The starting design is a 73-residue minibinder that rests its first and third helices against the target and extends a loop over it from each end. The target is a GCN5-related N-acetyltransferase from Microcella alkaliphila, or possibly one domain of it. All structures and binding effects described here are computational predictions, and none has been measured.

Target sequence: MTYEVRTATAGDATVPTQRIAVAERDAEIIGFASSGPPLDESDRATGAGRQLYTLYVLAEHHGTGIGQQLLDAVVTDEDDTVRWVAKRNPRAQAFYRRNGFRFDGTVKPDDRVPTFLEARMVRIAE

Starting design: MKVRKLTKAELSALEEVRDLLAENGFDPEFFYKLSEESEDSFSKNLYRFMAKMIEKYKNGDIVIDDFPFHFFQ

Predicted starting complex, target first:
Amino acid sequence: MTYEVRTATAGDATVPTQRIAVAERDAEIIGFASSGPPLDESDRATGAGRQLYTLYVLAEHHGTGIGQQLLDAVVTDEDDTVRWVAKRNPRAQAFYRRNGFRFDGTVKPDDRVPTFLEARMVRIAE
Amino acid sequence: MKVRKLTKAELSALEEVRDLLAENGFDPEFFYKLSEESEDSFSKNLYRFMAKMIEKYKNGDIVIDDFPFHFFQ
């Protein structure tokens, strides 16, 4: 978690800071996660104050609980969070569903590869 | 295995990787070479991790939402 890299700004309450975590095994980096403020007005309109930008674990380390630890390092139970997930990635979708994320019905083509569809998931803190 | 926060020095190294990706594109050999030349343990490991991610992305071994397009916001 990267709360300490937050820039000193007067009235520091308008935008959540980025949080970044790495996963390591034997001094090797095997995974990475980052979160921060929603990037798009439509994502902000969900009411979520945080977006999970990246969560990646090398395939060799899937199923080890590292993905969960990375998610918990960058998103707390108090964060209303949005995540865009590839429609063709059922493993990632299942992971987010187990973590309280639910599809909100929004689907879009990826900005960089338009034939690739992404679906938005949202987790609302209780 | 261990998940941890980055130090300020490590965050600086991460920001440098973002700039290197923008300037040098998606070339895994570039990052493998940087890893071999680095004496700093974190930077060495970070560059190698980046090279592995680039290889998997170019080979089609990872889906688009696994590659960190917003890696450094």

The binder's N-terminal loop makes backbone hydrogen bonds with a target strand at Val22 and Glu24. On the third helix, Phe42, Asn45, Leu46 and Phe49 gather around target Ile29. The C-terminal loop, from Ile62 to Gln73, runs past target Tyr56, Asp110, Thr54 and Phe32. Each trial mutates the best design so far and is compared with it, and mutations carry forward only when they improve predicted binding.

## Trial 1

Arg48→Asn, Phe49→Arg and Phe71→Leu together are predicted to diminish binding greatly. Binder Phe49 had covered target Ile29 through Phe32, along with Tyr56 and Leu58, and binder Phe71 had rested on target Phe32. The mutant cannot be placed reliably. A charged arginine on this largely nonpolar patch is a plausible cause, although it is not tested alone.

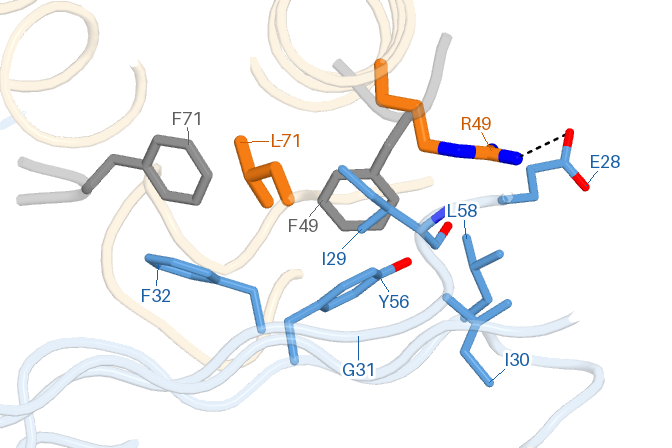
Phe49→Arg and Phe71→Leu near target Ile29, Phe32 and Tyr56, with old side chains in gray, new ones in orange and target residues in blue. Each close-up shows one of several predicted models, with close polar atoms joined by dashes; the discussion ignores those that don't recur across predictions.

## Trial 2

The combination of Leu6→Lys, Phe49→Leu and Phe69→Gln is predicted to diminish binding. It replaces side chains that lay against target Ile20 and Val22, the Ile29 patch, and Arg112, respectively. No dependable complex emerges, so loss of nonpolar packing is only a likely explanation.

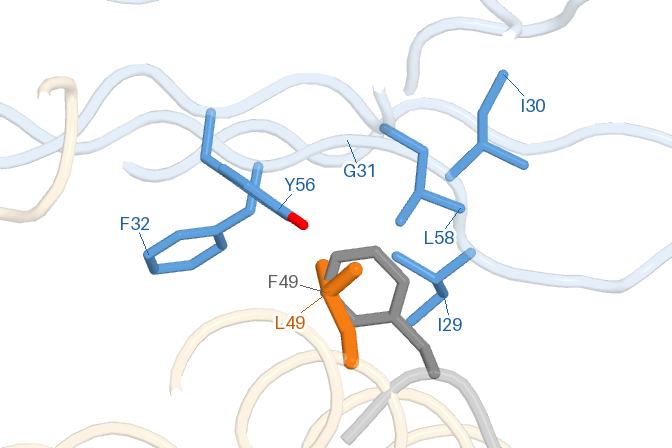
Phe49→Leu beside target Ile29, Phe32, Tyr56 and Leu58.

## Trial 3

Leu11→Phe, Leu46→Pro and His70→Met are predicted to diminish binding sharply, and the binder's placement becomes uncertain. Binder Leu46 had touched target Ile29, and binder His70 had met target Leu39 and Tyr53. Proline lacks a backbone amide hydrogen and may distort the third helix, though the other mutations could contribute.

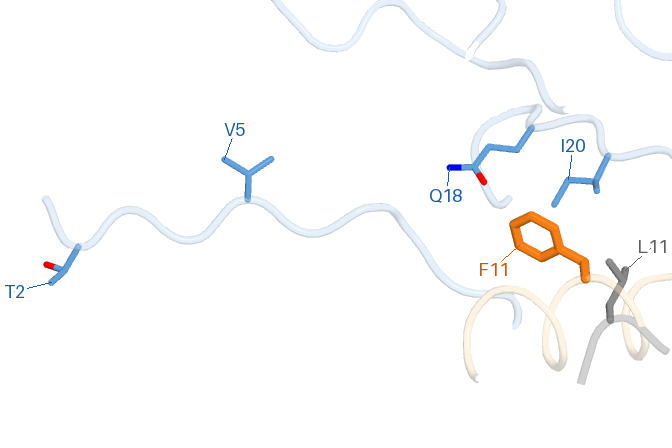
Leu11→Phe with target Val5, Gln18 and Ile20.

## Trial 4

With Arg48→Ala, Lys52→Gln and Ile64→Ala, predicted binding is essentially unchanged. The salt bridge from binder Lys52 to target Glu28 disappears, and binder Ala64 only grazes target Asp110. Either the old contacts matter little, or new packing of binder Pro68 against target Phe32 compensates.

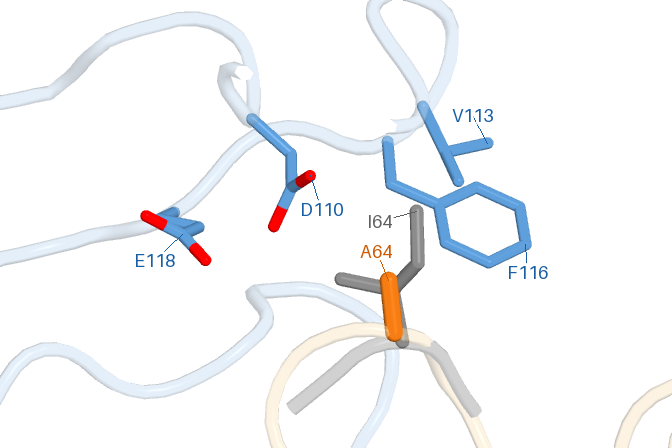
Ile64→Ala near target Asp110, Val113 and Phe116.

## Trial 5

Ile64→Tyr alone is predicted to leave binding about the same. The ring keeps the contact with target Asp110 and also reaches target Phe116 and Glu118, but covering more of this partly acidic surface brings no evident benefit.

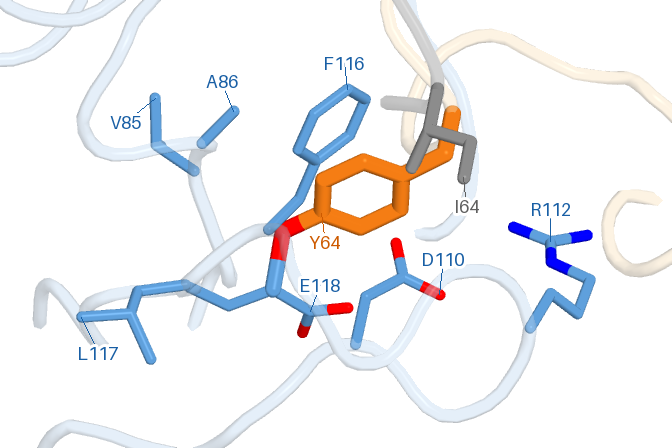
Ile64→Tyr among target Asp110, Phe116 and Glu118.

## Trial 6

Introducing Phe42→Tyr, Asn45→Lys and Phe69→Tyr is predicted to diminish binding. Binder Phe42 and Asn45 had both leaned on target Ile29, with the asparagine also hydrogen-bonding to the backbone of target Ala27. An added hydroxyl and a long charged side chain may disturb that fit, but there is no trustworthy model of the mutant complex to confirm this.

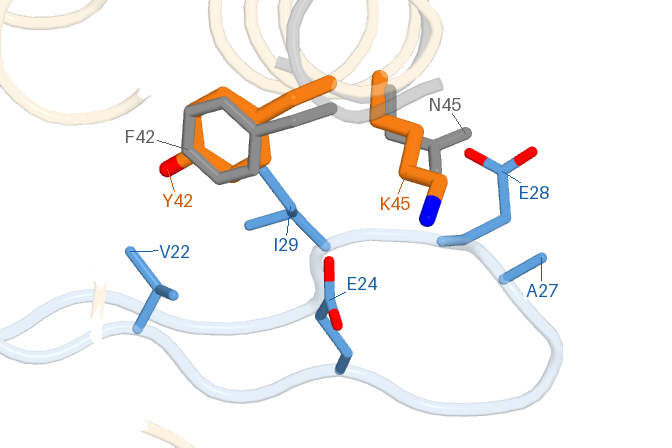
Asn45→Lys and Phe42→Tyr near target Ala27, Glu28 and Ile29.

## Trial 7

Met53→Val, Ile64→Tyr and Phe67→Ser are predicted to boost binding, and this becomes the best design so far. Binder Val53 retains the contact with target Tyr56, while position 64 moves from target Asp110 to Phe116. Neither residue at binder position 67 touches the target consistently.

The binder also shifts: its Arg4 makes a backbone hydrogen bond with target Thr7, and its Glu10 forms a salt bridge with target Arg6. Because Ile64→Tyr alone was neutral, the gain probably requires at least one of the other mutations, perhaps acting through this repositioning.

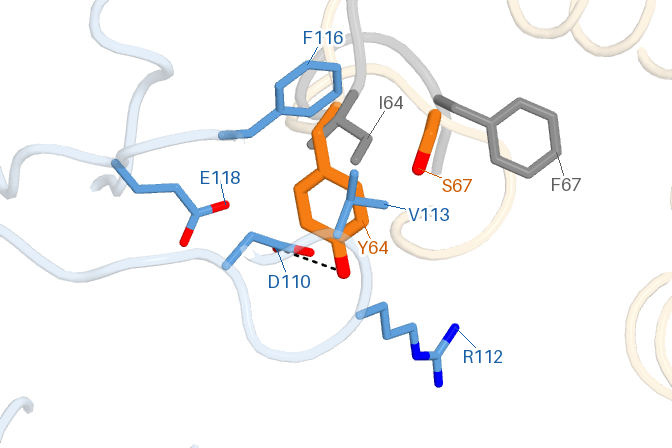
Ile64→Tyr and Phe67→Ser with target Asp110, Arg112 and Phe116.

## Trial 8

Adding Lys56→Glu, Ile62→Gln and Val63→Asn is predicted to boost binding greatly, and all three carry forward. Binder position 56 gives up a salt bridge with target Glu60 and instead hydrogen-bonds to target Tyr56 and the Ala59 backbone. Binder position 62 leaves target Tyr56 to bond with the backbone of target Arg88. Where valine simply touched target Asn89, binder Asn63 hydrogen-bonds to target Tyr56, His62, Asn89 and the Val57 backbone.

Nearby, binder Tyr64 and Asp65 gain hydrogen bonds to target Tyr96 and Leu55. This region appears to reward polar groups that satisfy its backbone and side-chain hydrogen-bonding partners, although no single mutation can take the credit.

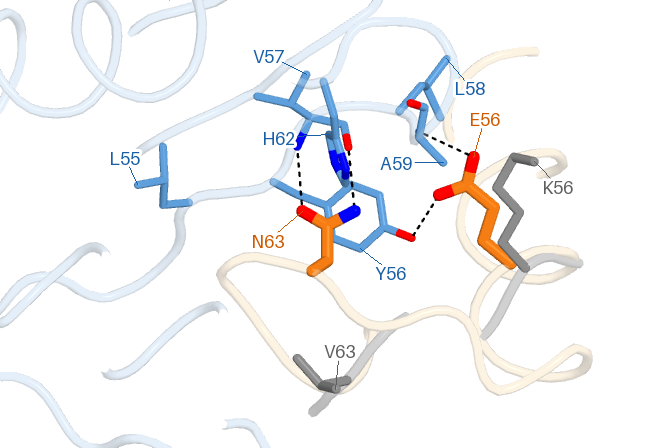
Val63→Asn and Lys56→Glu near target Tyr56, Val57, Ala59 and His62, with the old binder laid onto the new pose.

## Trial 9

Lys52→Leu, Glu56→Phe and Phe71→Tyr are predicted to diminish binding severely. Binder Leu52 loses touch with target Leu58, binder Tyr71 exchanges target Tyr56 for Ser34, and the pose moves. Binder Phe56 still reaches target Leu58 but cannot supply the glutamate's hydrogen bonds, which may account for part of the loss.

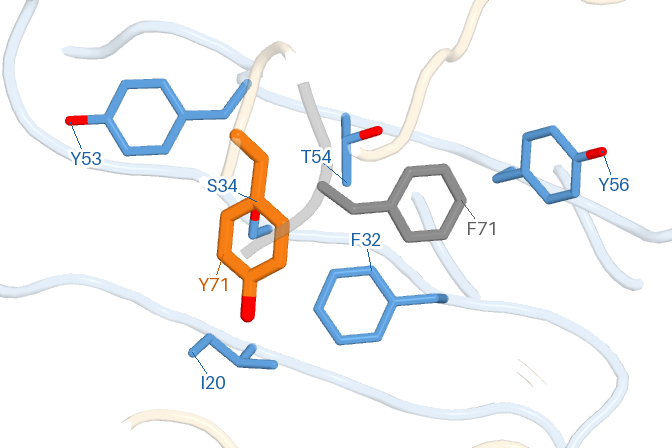
Phe71→Tyr beside target Phe32, Ser34, Thr54 and Tyr56.

## Trial 10

Little change in binding is predicted for Leu6→Ala, Asn45→Arg and Phe49→His. Binder Arg45 trades the hydrogen bond to target Ala27 for a salt bridge with Glu24, and binder position 6 moves to target Ile20. Binder His49 covers less of the patch but hydrogen-bonds to the target Ile29 backbone. Its flat ring may preserve enough of the phenylalanine's role.

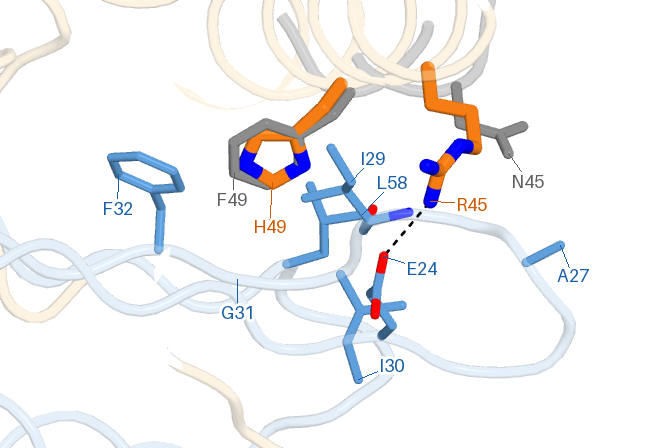
Phe49→His and Asn45→Arg with target Glu24, Ile29 and Leu58.

## Trial 11

Tyr64→Leu, Asp65→Thr and Phe71→Met leave predicted binding about level. Binder Leu64 still meets target Leu55 and Phe95, and binder Met71 keeps the ring's packing partners. Binder Thr65 preserves the bonds to the target Leu55 backbone and replaces the salt bridge to target Arg83 with a hydrogen bond. Each substitute seems to do much the same job as its predecessor.

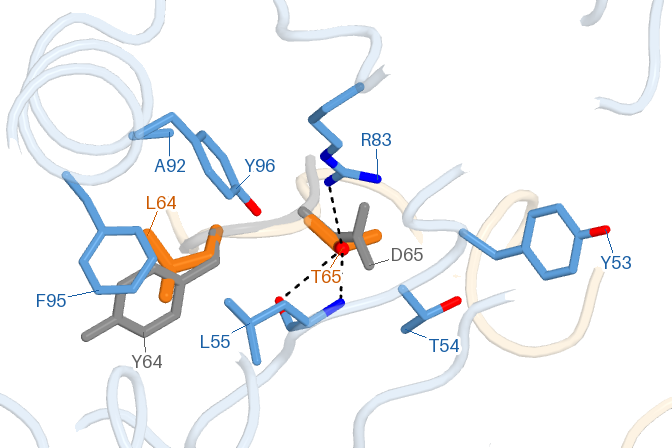
Tyr64→Leu and Asp65→Thr near target Leu55, Arg83 and Phe95.

## Trial 12

Tyr64→Trp is predicted neither to boost nor to diminish binding appreciably. The larger ring reaches target His62, Arg91 and Ala92, but the backbone hydrogen bond to target Tyr96 is lost and the binder shifts. These effects may cancel.

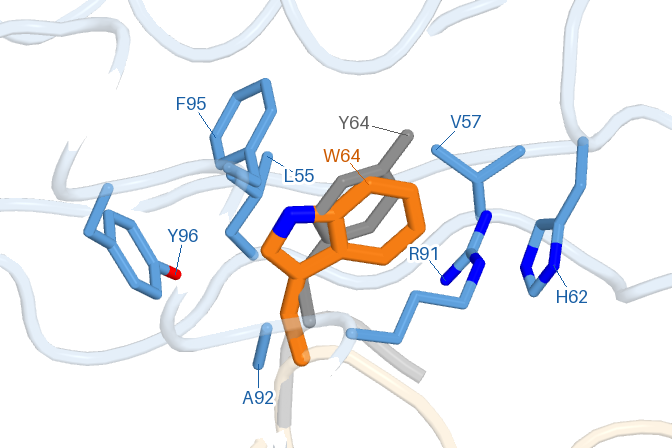
Tyr64→Trp among target Leu55, His62, Phe95 and Tyr96.

## Trial 13

Together, Lys5→Glu, Lys52→Trp and Asp65→Glu are predicted to diminish binding. Contacts at the first two positions hardly change. Binder Glu65, however, loses the aspartate's hydrogen bonds to target Leu55 and its salt bridge to target Arg83, which now pairs with binder Asp66. Binder Gln62 also releases target Arg88. The extra methylene may push the loop out of alignment.

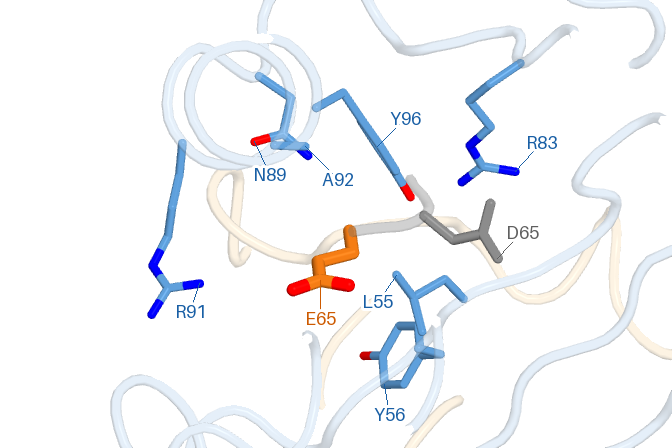
Asp65→Glu with target Leu55, Tyr56 and Arg83.

## Trial 14

Predicted binding holds steady with Arg4→Ala, Lys52→Leu and Phe72→Trp. Binder Ala4 loses a salt bridge to target Glu4 but also removes a positive charge near target Arg6, possibly an even trade. Binder Leu52 stays against target Leu58, and binder Trp72 adds contact with target Ile20.

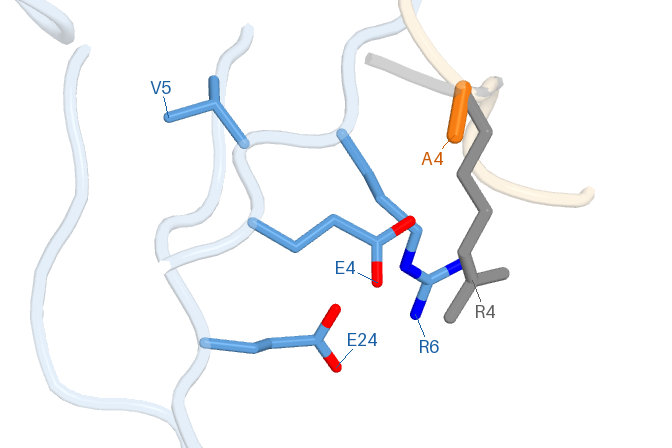
Arg4→Ala beside target Glu4, Val5 and Arg6.

## Trial 15

Met1→Val has no clear effect on predicted binding. The binder's first residue moves from target Val5 and Gln69 to Arg25, Ile30 and Ile66, and binder Lys2 switches its backbone pairing from target Val5 to Glu24. The N-terminus seems to have comparably favorable arrangements.

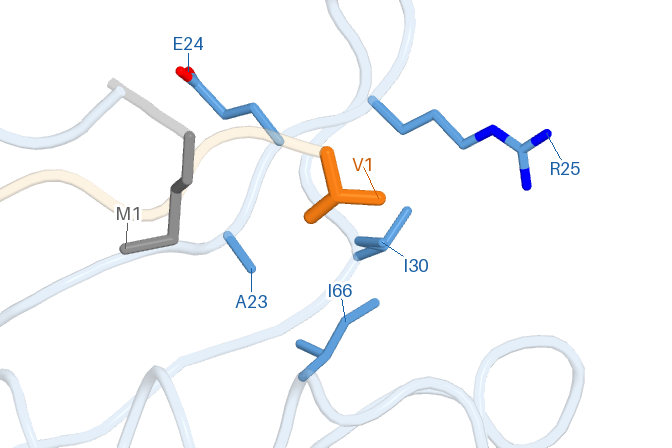
Met1→Val near target Arg25, Ile30 and Ile66, with the old binder laid onto the new pose.

## Trial 16

On its own, Glu56→Leu is predicted to diminish binding. Leucine only brushes target Tyr56, losing the glutamate's hydrogen bonds and its packing against target Leu58 and Ala59. Binder Gln62 and Asn63 lose contacts too, suggesting that the glutamate helps seat the adjacent loop. This agrees with the poor result of the variant containing Phe56.

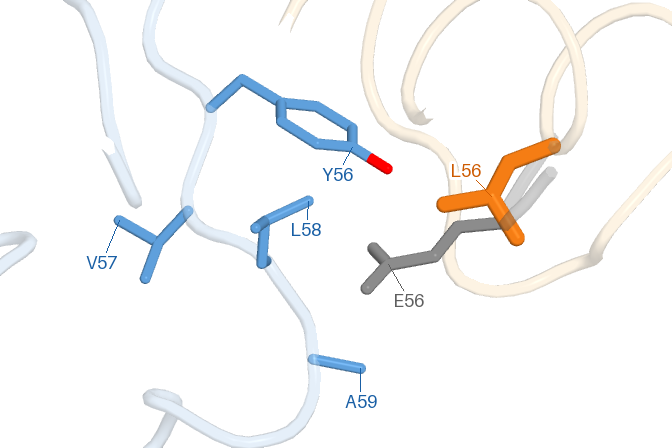
Glu56→Leu with target Tyr56, Leu58 and Ala59.

## Trial 17

For Phe71→Met alone, binding is predicted to stay much the same. Methionine lies against target Phe32, Thr54 and Tyr56 just as phenylalanine does, so an aromatic ring appears unnecessary here.

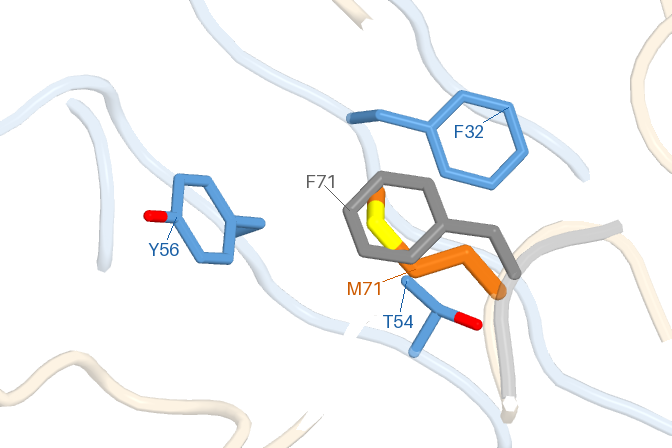
Phe71→Met beside target Phe32, Thr54 and Tyr56.

## Trial 18

Arg4→Lys is predicted to boost binding and joins the best design so far. Lysine keeps the salt bridge to target Glu4 and the backbone bond to Thr7, although contacts with target Val5 are lost. It still touches target Arg6, but the two positive charges are no longer close. The likely advantage is that lysine eases repulsion while retaining the attraction that alanine gave up.

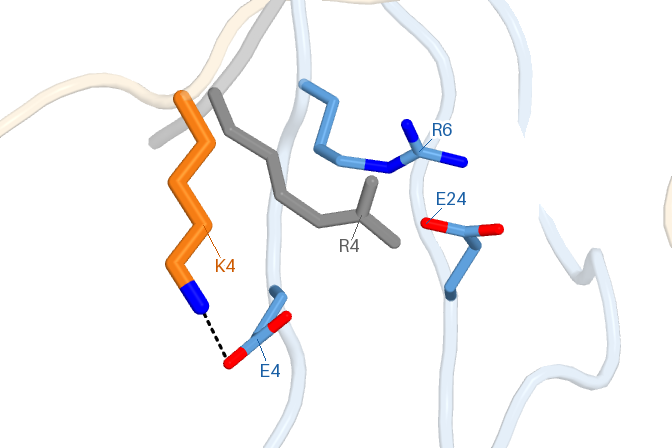
Arg4→Lys near target Glu4, Arg6 and Glu24.

## Trial 19

The single mutation Phe71→Ile is predicted to diminish binding and is not retained. Isoleucine still meets target Phe32, Thr54 and Tyr56, but its backbone no longer hydrogen-bonds to target Ser34 and Thr54. Since unbranched methionine was tolerated, branching close to the backbone may hinder the loop's fit.

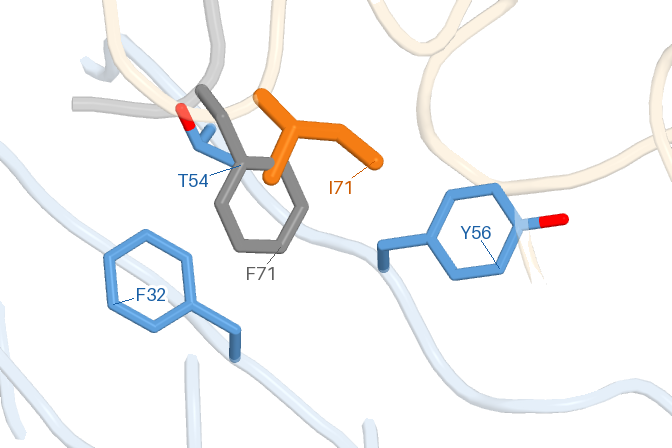
Phe71→Ile with target Phe32, Thr54 and Tyr56.

## The resulting design and what the target favors

The best design overall comes from trial 18 and carries Arg4→Lys, Met53→Val, Lys56→Glu, Ile62→Gln, Val63→Asn, Ile64→Tyr and Phe67→Ser. These mutations are predicted to boost binding greatly over the start, and the interface is modelled with confidence.

Final design: MKVKKLTKAELSALEEVRDLLAENGFDPEFFYKLSEESEDSFSKNLYRFMAKVIEEYKNGDQNYDDSPFHFFQ

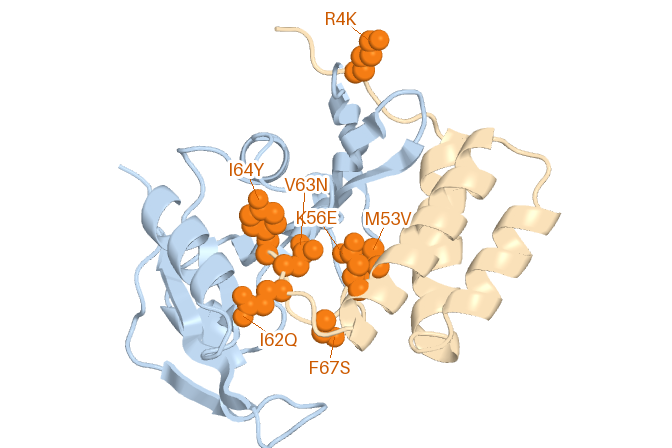
The whole final complex, with the target in pale blue, the binder in pale orange and side chains that differ from the start as orange spheres.

The predictions favor a binder that combines a mostly nonpolar helical face with a hydrogen-bonding loop. Binder Phe42, Leu46 and Phe49 cover the patch around target Ile29. Histidine at position 49 is tolerated in one combination, whereas variants containing arginine or leucine there, or proline at 46, fare poorly, always alongside other mutations.

The largest predicted gain comes jointly from binder Glu56, Gln62 and Asn63, which hydrogen-bond around target Tyr56, His62 and Arg88. Nonpolar replacements for binder Glu56 are best avoided. Binder position 64 accepts tyrosine, leucine or tryptophan against target Leu55 and Phe95. Position 65 appears to suit a short polar side chain, aspartate or threonine, better than glutamate.

Near the binder's ends, the predictions favor lysine at position 4, paired with target Glu4 and with its charge clear of target Arg6. At binder position 71 they favor phenylalanine or methionine over isoleucine, and possibly over tyrosine. Extra bulk alone brings no predicted gain where it is tested, and the better designs instead appear to depend on well-placed hydrogen bonds and charges.